Researcher: The target is a four-helix bundle copper-binding protein from Solimonas, or possibly one domain of it: MPDVEAPSIQLCIEASLECHRLCAEAALRPQSAGIRIGSDPAATLLNCAELSLVTAHFLMARAPEQHAVVQACATVSRASAEALQDLTGLQDCVQICQVLAESCLQLLRLPAPPRRAVA

The starting minibinder is: DKERMLEALREFEARAEGLLKNAREGGRDGTTAKRIIRLMAMKIQIEISQVEDPEDRKELTEMLNSLVRRFMAQ

Structure prediction before any mutation:
Amino acid sequence: MPDVEAPSIQLCIEASLECHRLCAEAALRPQSAGIRIGSDPAATLLNCAELSLVTAHFLMARAPEQHAVVQACATVSRASAEALQDLTGLQDCVQICQVLAESCLQLLRLPAPPRRAVA
Amino acid sequence: DKERMLEALREFEARAEGLLKNAREGGRDGTTAKRIIRLMAMKIQIEISQVEDPEDRKELTEMLNSLVRRFMAQ
């Protein structure tokens, strides 16, 4: 059987990093889409950016706790996409949040990763 | 199954076209859109790898690669 676990982890890492980049950039550039620091959309973007970066770090480290982090990431990224979908200028953020949520769910359907595989 | 994956490829094509169109209309060079498209394609490739029939996997992979080549060339 081809090993699909490593590509699924890699996808989730890359989507997490891209989601972090796009959401952080959008939150800190207030002239885009009328988003201001302290608004609900800015908070949504910043929360998603922080969780996605943490998720990428857990996956890159193969942390045994990554399953719980990936579950939270799937939930938050899906909710973020729904919250942002009607806002102008945020299509890239909505799309990457959707890709990340789907990637997290894909990874969760695989067997749990080995603990401390080769420390 | 094959029919679900054919639908996923059509959705991928439409979403990718929309991303590139939005980048052009925003005066951007499409670099971000292409990165997202590659991530979407990676997800679909993983799903294709779970299709049981090897001939279906080969056909679907060739279709995906053709779409990706087209979008990266824009």

Modeller: Every structure and outcome here comes from a prediction model, with no binding measurements behind it.

Researcher: What does Q50M do to the starting design?

Modeller: The mutant is predicted to bind worse, and the model cannot place it reliably on the target. Q50, in the binder's second helix, has no steady target contact to lose, so the contacts don't explain this. The starting design remains the baseline.

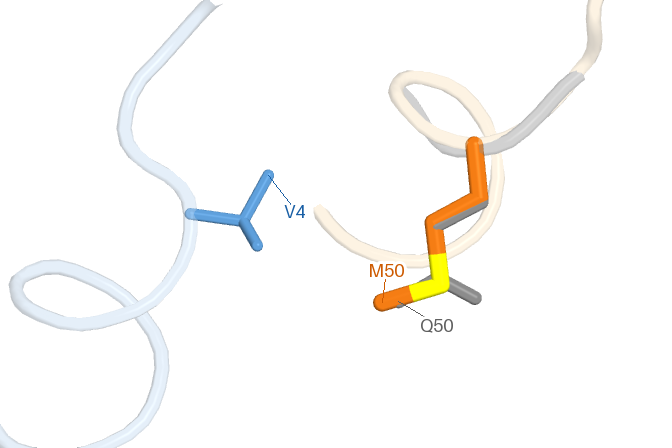
Q50M is overlaid on the baseline pose near target V4, with the old side chain gray, the new one orange and target residues blue. In every panel, a dashed line is a polar contact in that particular model; the text goes by what most predictions agree on, which may be fewer bonds.

Researcher: How about R35Q, K43Q and I46V together?

Modeller: The modelled interface deteriorates, leaving the pose uncertain. All three lie in helix 2. In the baseline, R35 forms a salt bridge with target E18, K43 forms one with E102 and rests against L11, and I46 packs against P7, S8, L11 and Q106. Glutamine removes the charges and valine shortens the packing side chain. Any of these could be responsible.

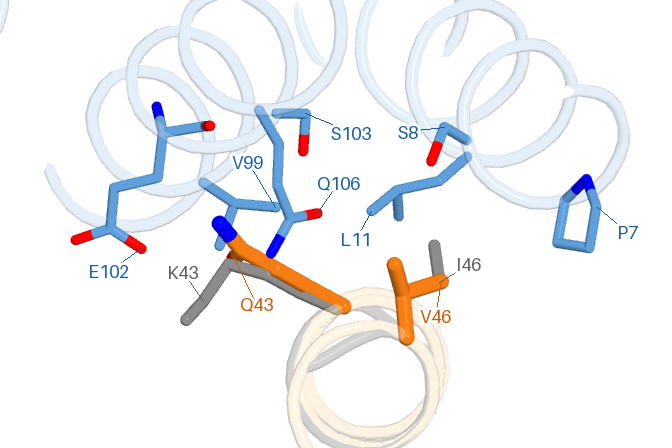
I46V and K43Q are overlaid on the baseline pose beside target P7, S8, L11, E102 and Q106.

Researcher: And N22E, in helix 1?

Modeller: Predicted binding is worse, with no dependable pose. The binder's N22 hydrogen-bonds to target Q91. Glutamate is longer, lacks the amide donor and brings negative charge near target D92, which may be unfavorable.

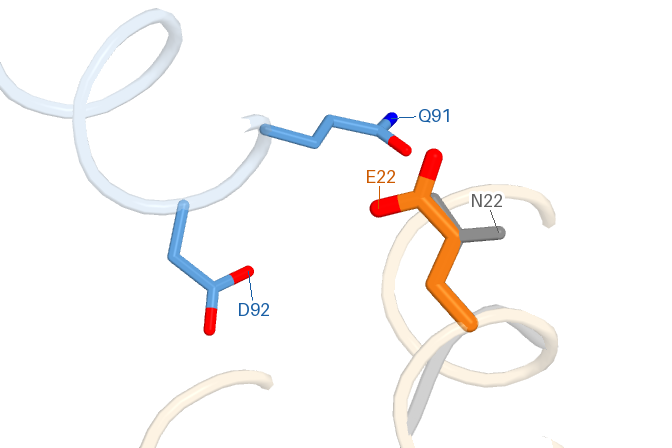
N22E is overlaid on the baseline pose near target Q91 and D92.

Researcher: What happens with R35E, E47A and S49H?

Modeller: This mutant is predicted to bind worse and finds no clear placement. R35E puts an acid where the binder paired with target E18. E47A removes the side chain that hydrogen-bonds to Q106, and S49H adds a ring where serine only grazes V4. The charge reversal is a plausible cause, but it isn't isolated.

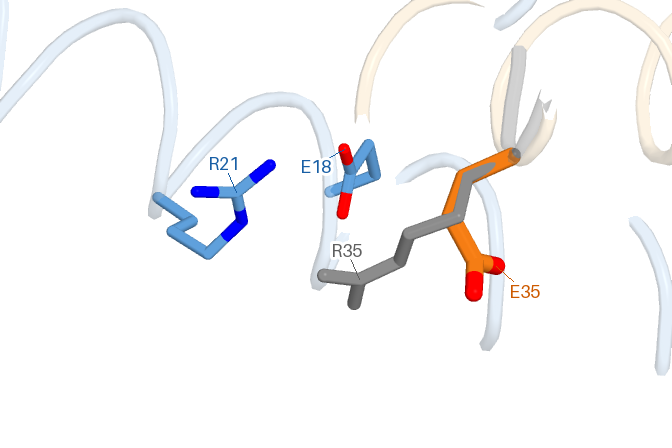
R35E is overlaid on the baseline pose beside target E18 and R21.

Researcher: What about R35D alone?

Modeller: The modelled interface deteriorates, and the pose is unresolved. R35 sits near both target E18 and the like-charged R21, so an acid might seem a reasonable partner for R21. The result suggests that pairing with E18 matters more, or that aspartate is too short to exploit R21.

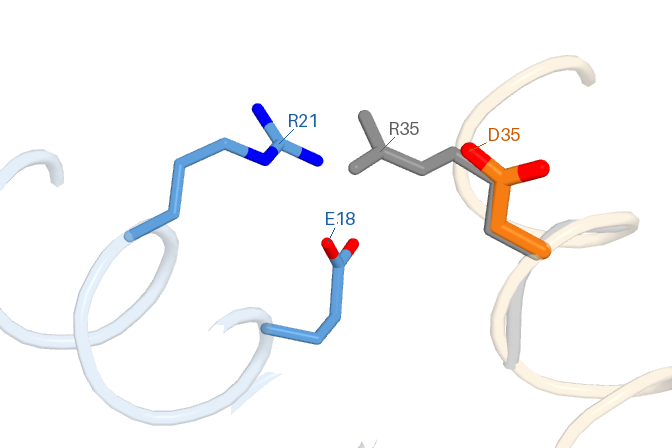
R35D is overlaid on the baseline pose with target E18 and R21.

Researcher: How does G18R fare in the binder's first helix?

Modeller: The modelled interface improves greatly, and this becomes the baseline. Glycine had no steady contact, and arginine only brushes target Q95. The gains lie elsewhere: binder R15 forms a salt bridge with E102, T32 packs against D92, and R35 against E18, although N22 loses its hydrogen bond to Q91. Glycine is a poor helix former, so replacing it may steady helix 1 and help seat the binder.

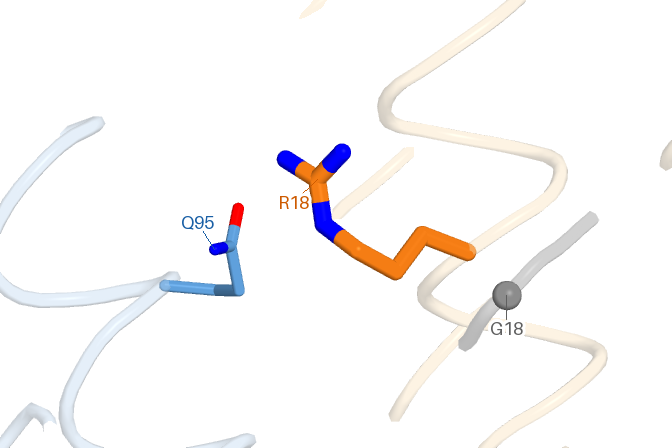
G18R is shown near target Q95.

Researcher: From there, what do R15K, R38Y and L39P do?

Modeller: The mutant is predicted to bind far worse, with no trustworthy pose. Lysine keeps the charge with which R15 pairs with target E102, but has less reach. Tyrosine cannot reproduce R38's salt bridge to E14. L39 packs against target L11, E14, A15 and E18, and proline there would both shrink that contact and probably distort helix 2. That makes it a strong suspect, though not a proven one.

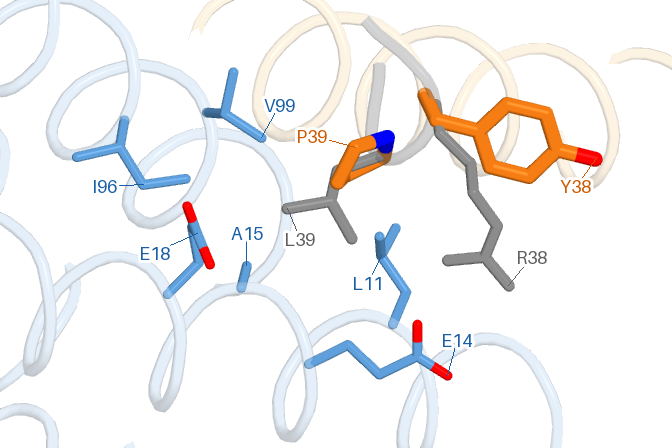
L39P and R38Y are overlaid on the baseline pose near target L11, E14, A15 and E18.

Researcher: And R28L, K43Y and I46E?

Modeller: The modelled interface deteriorates sharply, and the binder has no settled position. R28L removes a loop residue's salt bridge to target D92. K43Y puts a bulky ring where lysine lies against L11 and E102. I46E brings charge into the largely nonpolar patch of V4, P7, S8, L11 and Q106. Burying an acid is usually costly, but the three effects can't be separated.

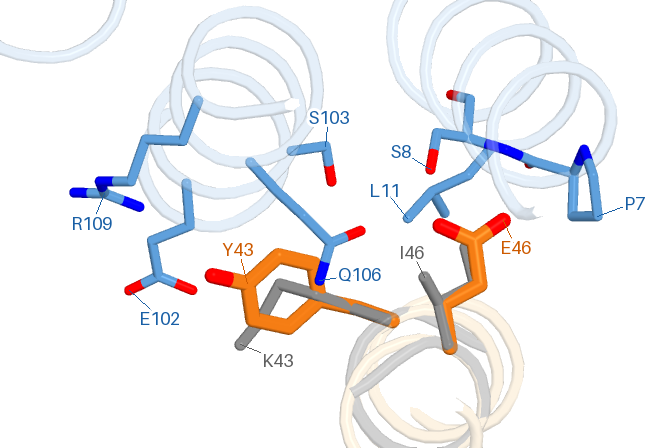
I46E and K43Y are overlaid on the baseline pose near target P7, S8, L11, E102 and Q106.

Researcher: What comes of R18K, M42R and E47D?

Modeller: This mutant is predicted to bind far better, and all three mutations enter the baseline. Methionine 42 packed against target L11 and E14, while arginine keeps the L11 contact and forms a salt bridge with E14. E47 only skimmed Q106, whereas D47 hydrogen-bonds to it and pairs with R109. K18 loses the faint touch on Q95.

Elsewhere, binder K43 now packs against Q106, though close to the like-charged R109, and R28 loses its bridge to D92. Better charge matching along helix 2 is a likely explanation, but no single mutation can take the credit.

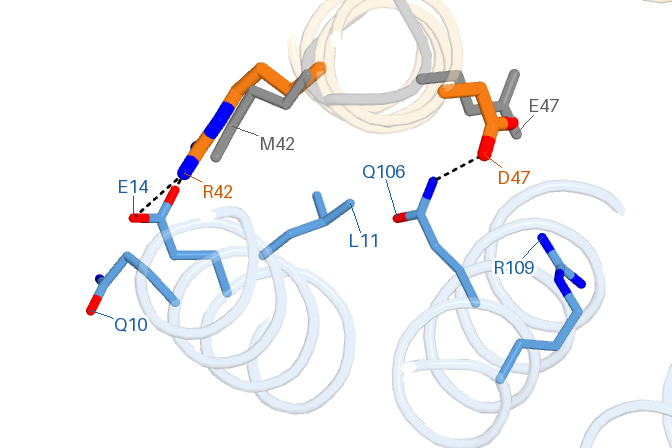
M42R and E47D are shown with target L11, E14, Q106 and R109.

Researcher: Does S49Q change anything?

Modeller: Predicted binding is about the same, so the baseline stays. Like serine, glutamine only grazes target M1, P2 and V4, so the extra length seems to find little to hold. The salt bridge from binder R28 to D92 returns without evident benefit.

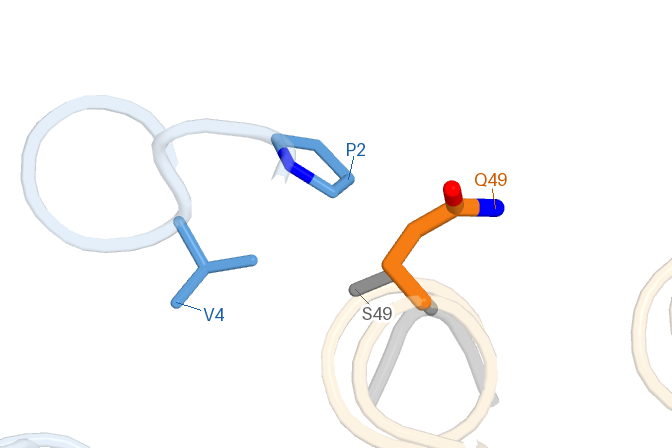
S49Q is shown beside target P2 and V4.

Researcher: What about R42K?

Modeller: The modelled interface holds steady, and the baseline keeps arginine. Lysine also packs against target L11 and forms the salt bridge with E14. Both residues offer a hydrocarbon stem with a positive tip, which appears to suit this spot.

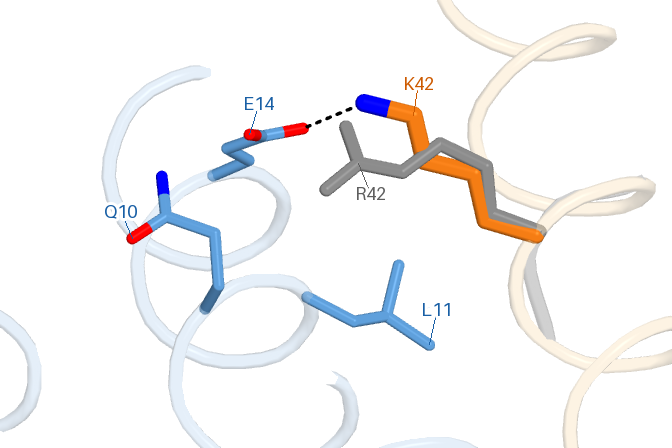
R42K is shown with target Q10, L11 and E14.

Researcher: And R42Y?

Modeller: That one is predicted to bind worse. Tyrosine packs against target P7, Q10 and L11 and hydrogen-bonds to the backbone of P7, while binder R28 regains D92. However, the contact with E14 is gone. The added packing apparently doesn't make up for losing that polar partner.

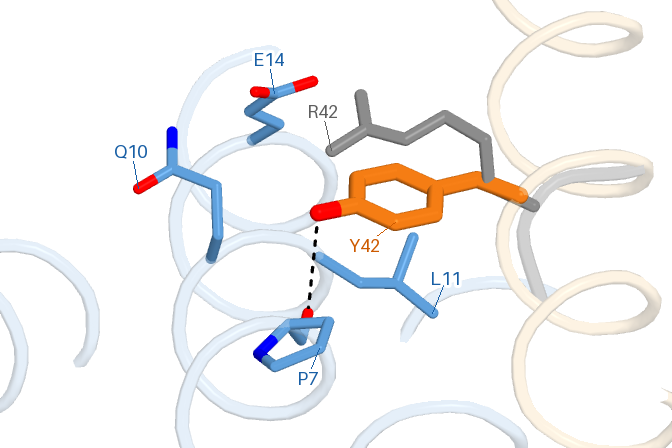
R42Y is shown among target P7, Q10, L11 and E14.

Researcher: What does R57Y do in helix 3?

Modeller: Predicted binding is essentially unchanged, and the mutation isn't kept. Arginine only brushes target M1, and tyrosine makes no steady contact, so the position looks peripheral. Binder R28 again pairs with D92 to no clear effect.

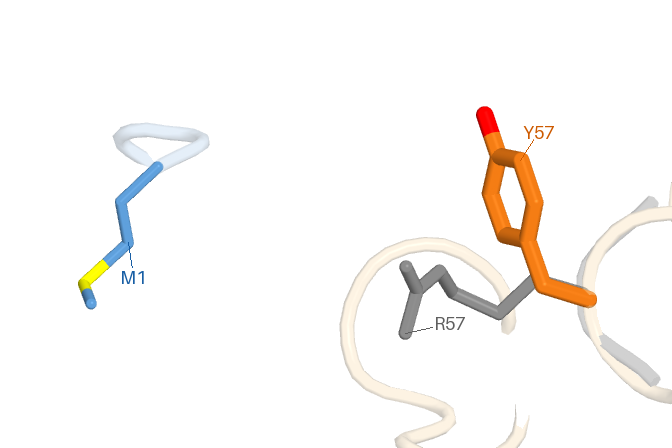
R57Y is shown near target M1.

Researcher: How do R15L, R35E and R57M fare together?

Modeller: The modelled interface deteriorates badly, and no reliable pose emerges. Leucine can make neither R15's hydrogen bond to target Q95 nor its salt bridge to E102. R35E sets an acid against target E18. Since position 57 tolerated tyrosine, the changes at 15 and 35 are the likelier causes.

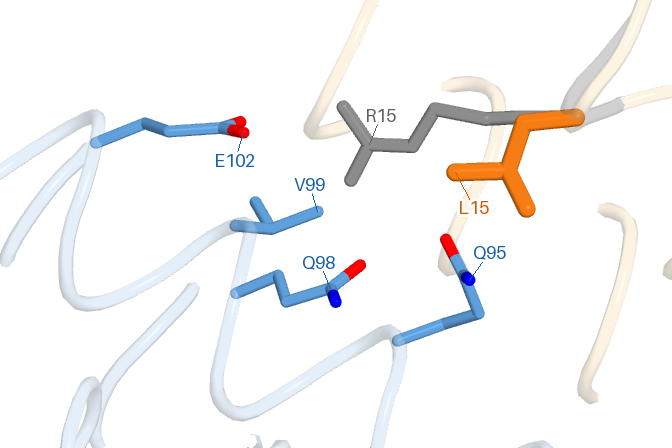
R15L is overlaid on the baseline pose near target Q95, Q98, V99 and E102.

Researcher: And L19M?

Modeller: It is predicted to bind about as well as the baseline, which stands. Leucine and methionine both pack against target Q95 from helix 1, so either nonpolar side chain seems adequate.

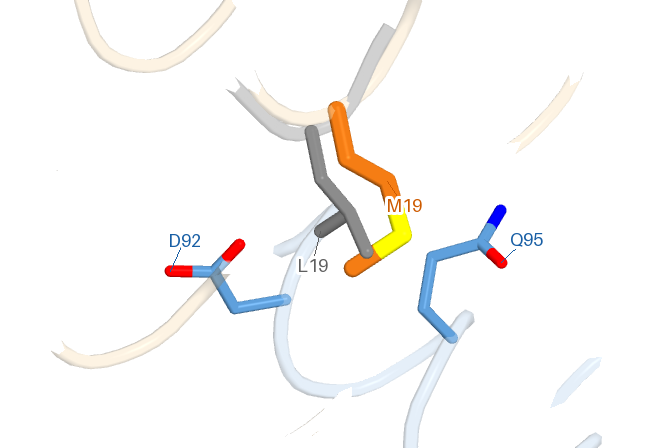
L19M is shown beside target D92 and Q95.

Researcher: What about N22Q, T32Q and R42Q?

Modeller: The modelled interface is comparable, and none of them is carried forward. Binder Q22 packs against target Q91, which asparagine hardly reached. Q32 keeps threonine's packing on target L22 and D92 and adds a hydrogen bond to D92. Q42 stays against L11 and trades the E14 salt bridge for a hydrogen bond.

Binder R28 also regains D92 and M40 meets Q95, while I36 loses I96. A neutral polar contact may be enough at 42, although gains and losses could be cancelling.

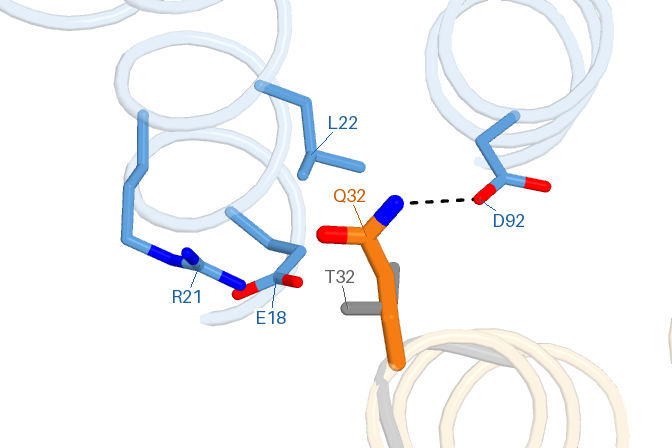
T32Q is shown with target E18, R21, L22 and D92.

Researcher: What happens with R15Y, R35K and K43N?

Modeller: Predicted binding is much worse. Y15 packs against target Q95 but loses both the hydrogen bond to it and the salt bridge to E102. K35 reproduces arginine's contacts. N43 keeps L11 and the backbone hydrogen bond to Q106, but no longer packs against E102 or Q106. Binder L39 also loses target E14 and A15. Both mutations around E102 remove a positive charge, which may be the main cost, though neither is tested alone.

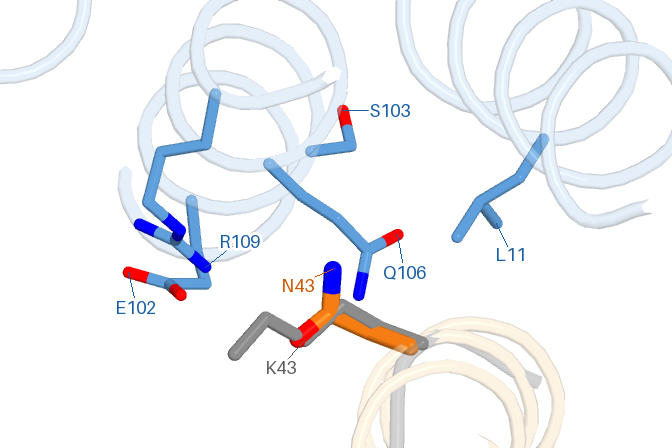
K43N is shown with target L11, E102, Q106 and R109.

Researcher: And T32L, I46V and D47Q?

Modeller: The modelled interface deteriorates markedly, leaving the placement in doubt. Leucine removes the polar group where T32 meets target L22 and D92. Valine offers less surface to the patch around P7 and L11, and glutamine cannot form D47's salt bridge with R109. Each is a possible cost, and their shares are unknown.

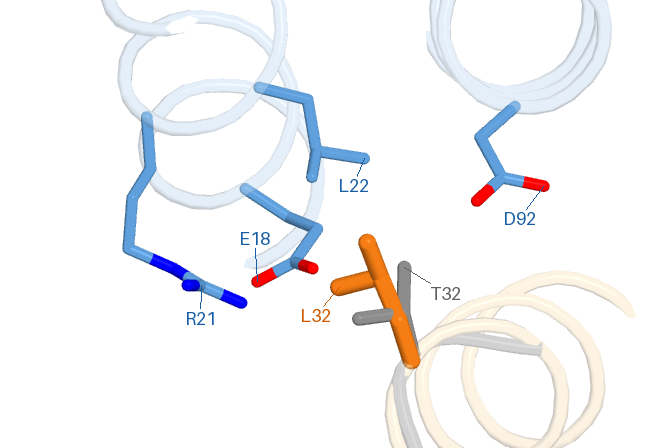
T32L is overlaid on the baseline pose near target E18, R21, L22 and D92.

Researcher: What does T32M do by itself?

Modeller: It is predicted to bind far worse, and the binder adopts a different pose. Threonine packs against target L22 and D92, whereas methionine ends up against L11, V99 and E102. Glutamine was tolerated here alongside other mutations, so length alone is an unlikely explanation. The site beside D92 may prefer a polar residue.

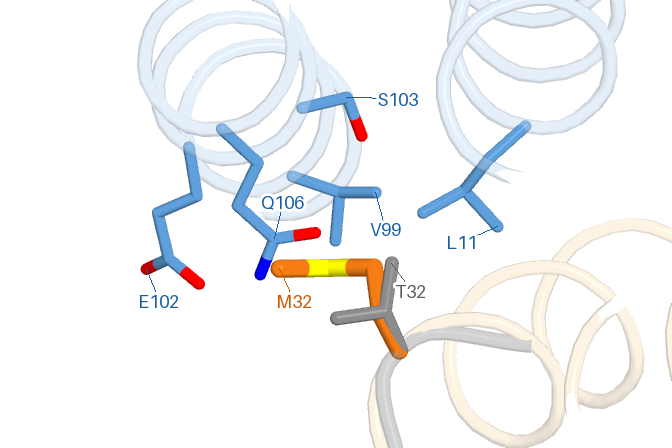
T32M is shown near target L11, V99 and E102, with the baseline binder overlaid on the new pose.

Researcher: Which design comes out best overall?

Modeller: The one carrying G18K, M42R and E47D relative to the start. It is predicted to bind far better than the starting design, and its interface is modelled with confidence.

Its sequence is: DKERMLEALREFEARAEKLLKNAREGGRDGTTAKRIIRLMARKIQIDISQVEDPEDRKELTEMLNSLVRRFMAQ

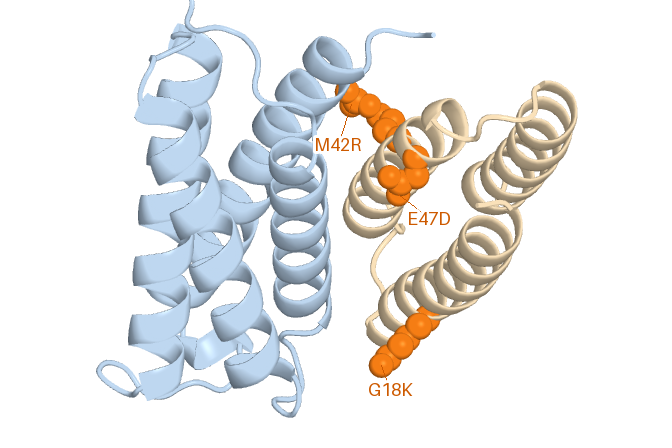
The final complex is shown with the target pale blue, the binder pale orange and the side chains that differ from the start as orange spheres.

Researcher: So what does this target want from a binder?

Modeller: The predictions favor a helix that combines nonpolar packing with matched charges. On helix 2, binder L39 and I46 cover target L11 and its neighbors, while I36 and M40 meet I96 and V99. Around them, R35 pairs with target E18, K43 lies against E102, and D47 engages Q106 and R109. Position 42 suits a long side chain with a polar tip for E14, such as arginine, lysine or possibly glutamine. Position 32 appears to suit a polar residue beside D92.

On helix 1, the predictions favor R15 reaching target Q95 and E102, leucine or methionine at 19, and arginine or lysine in place of glycine at 18. Positions 49 and 57 tolerate the single changes tried.

Single mutants argue against aspartate at 35, tyrosine at 42 and methionine at 32, and, in the starting design, glutamate at 22 and methionine at 50. With less certainty, combined mutants argue against proline at 39, a smaller or charged residue at 46, and removing the charges at 15, 43 and 47.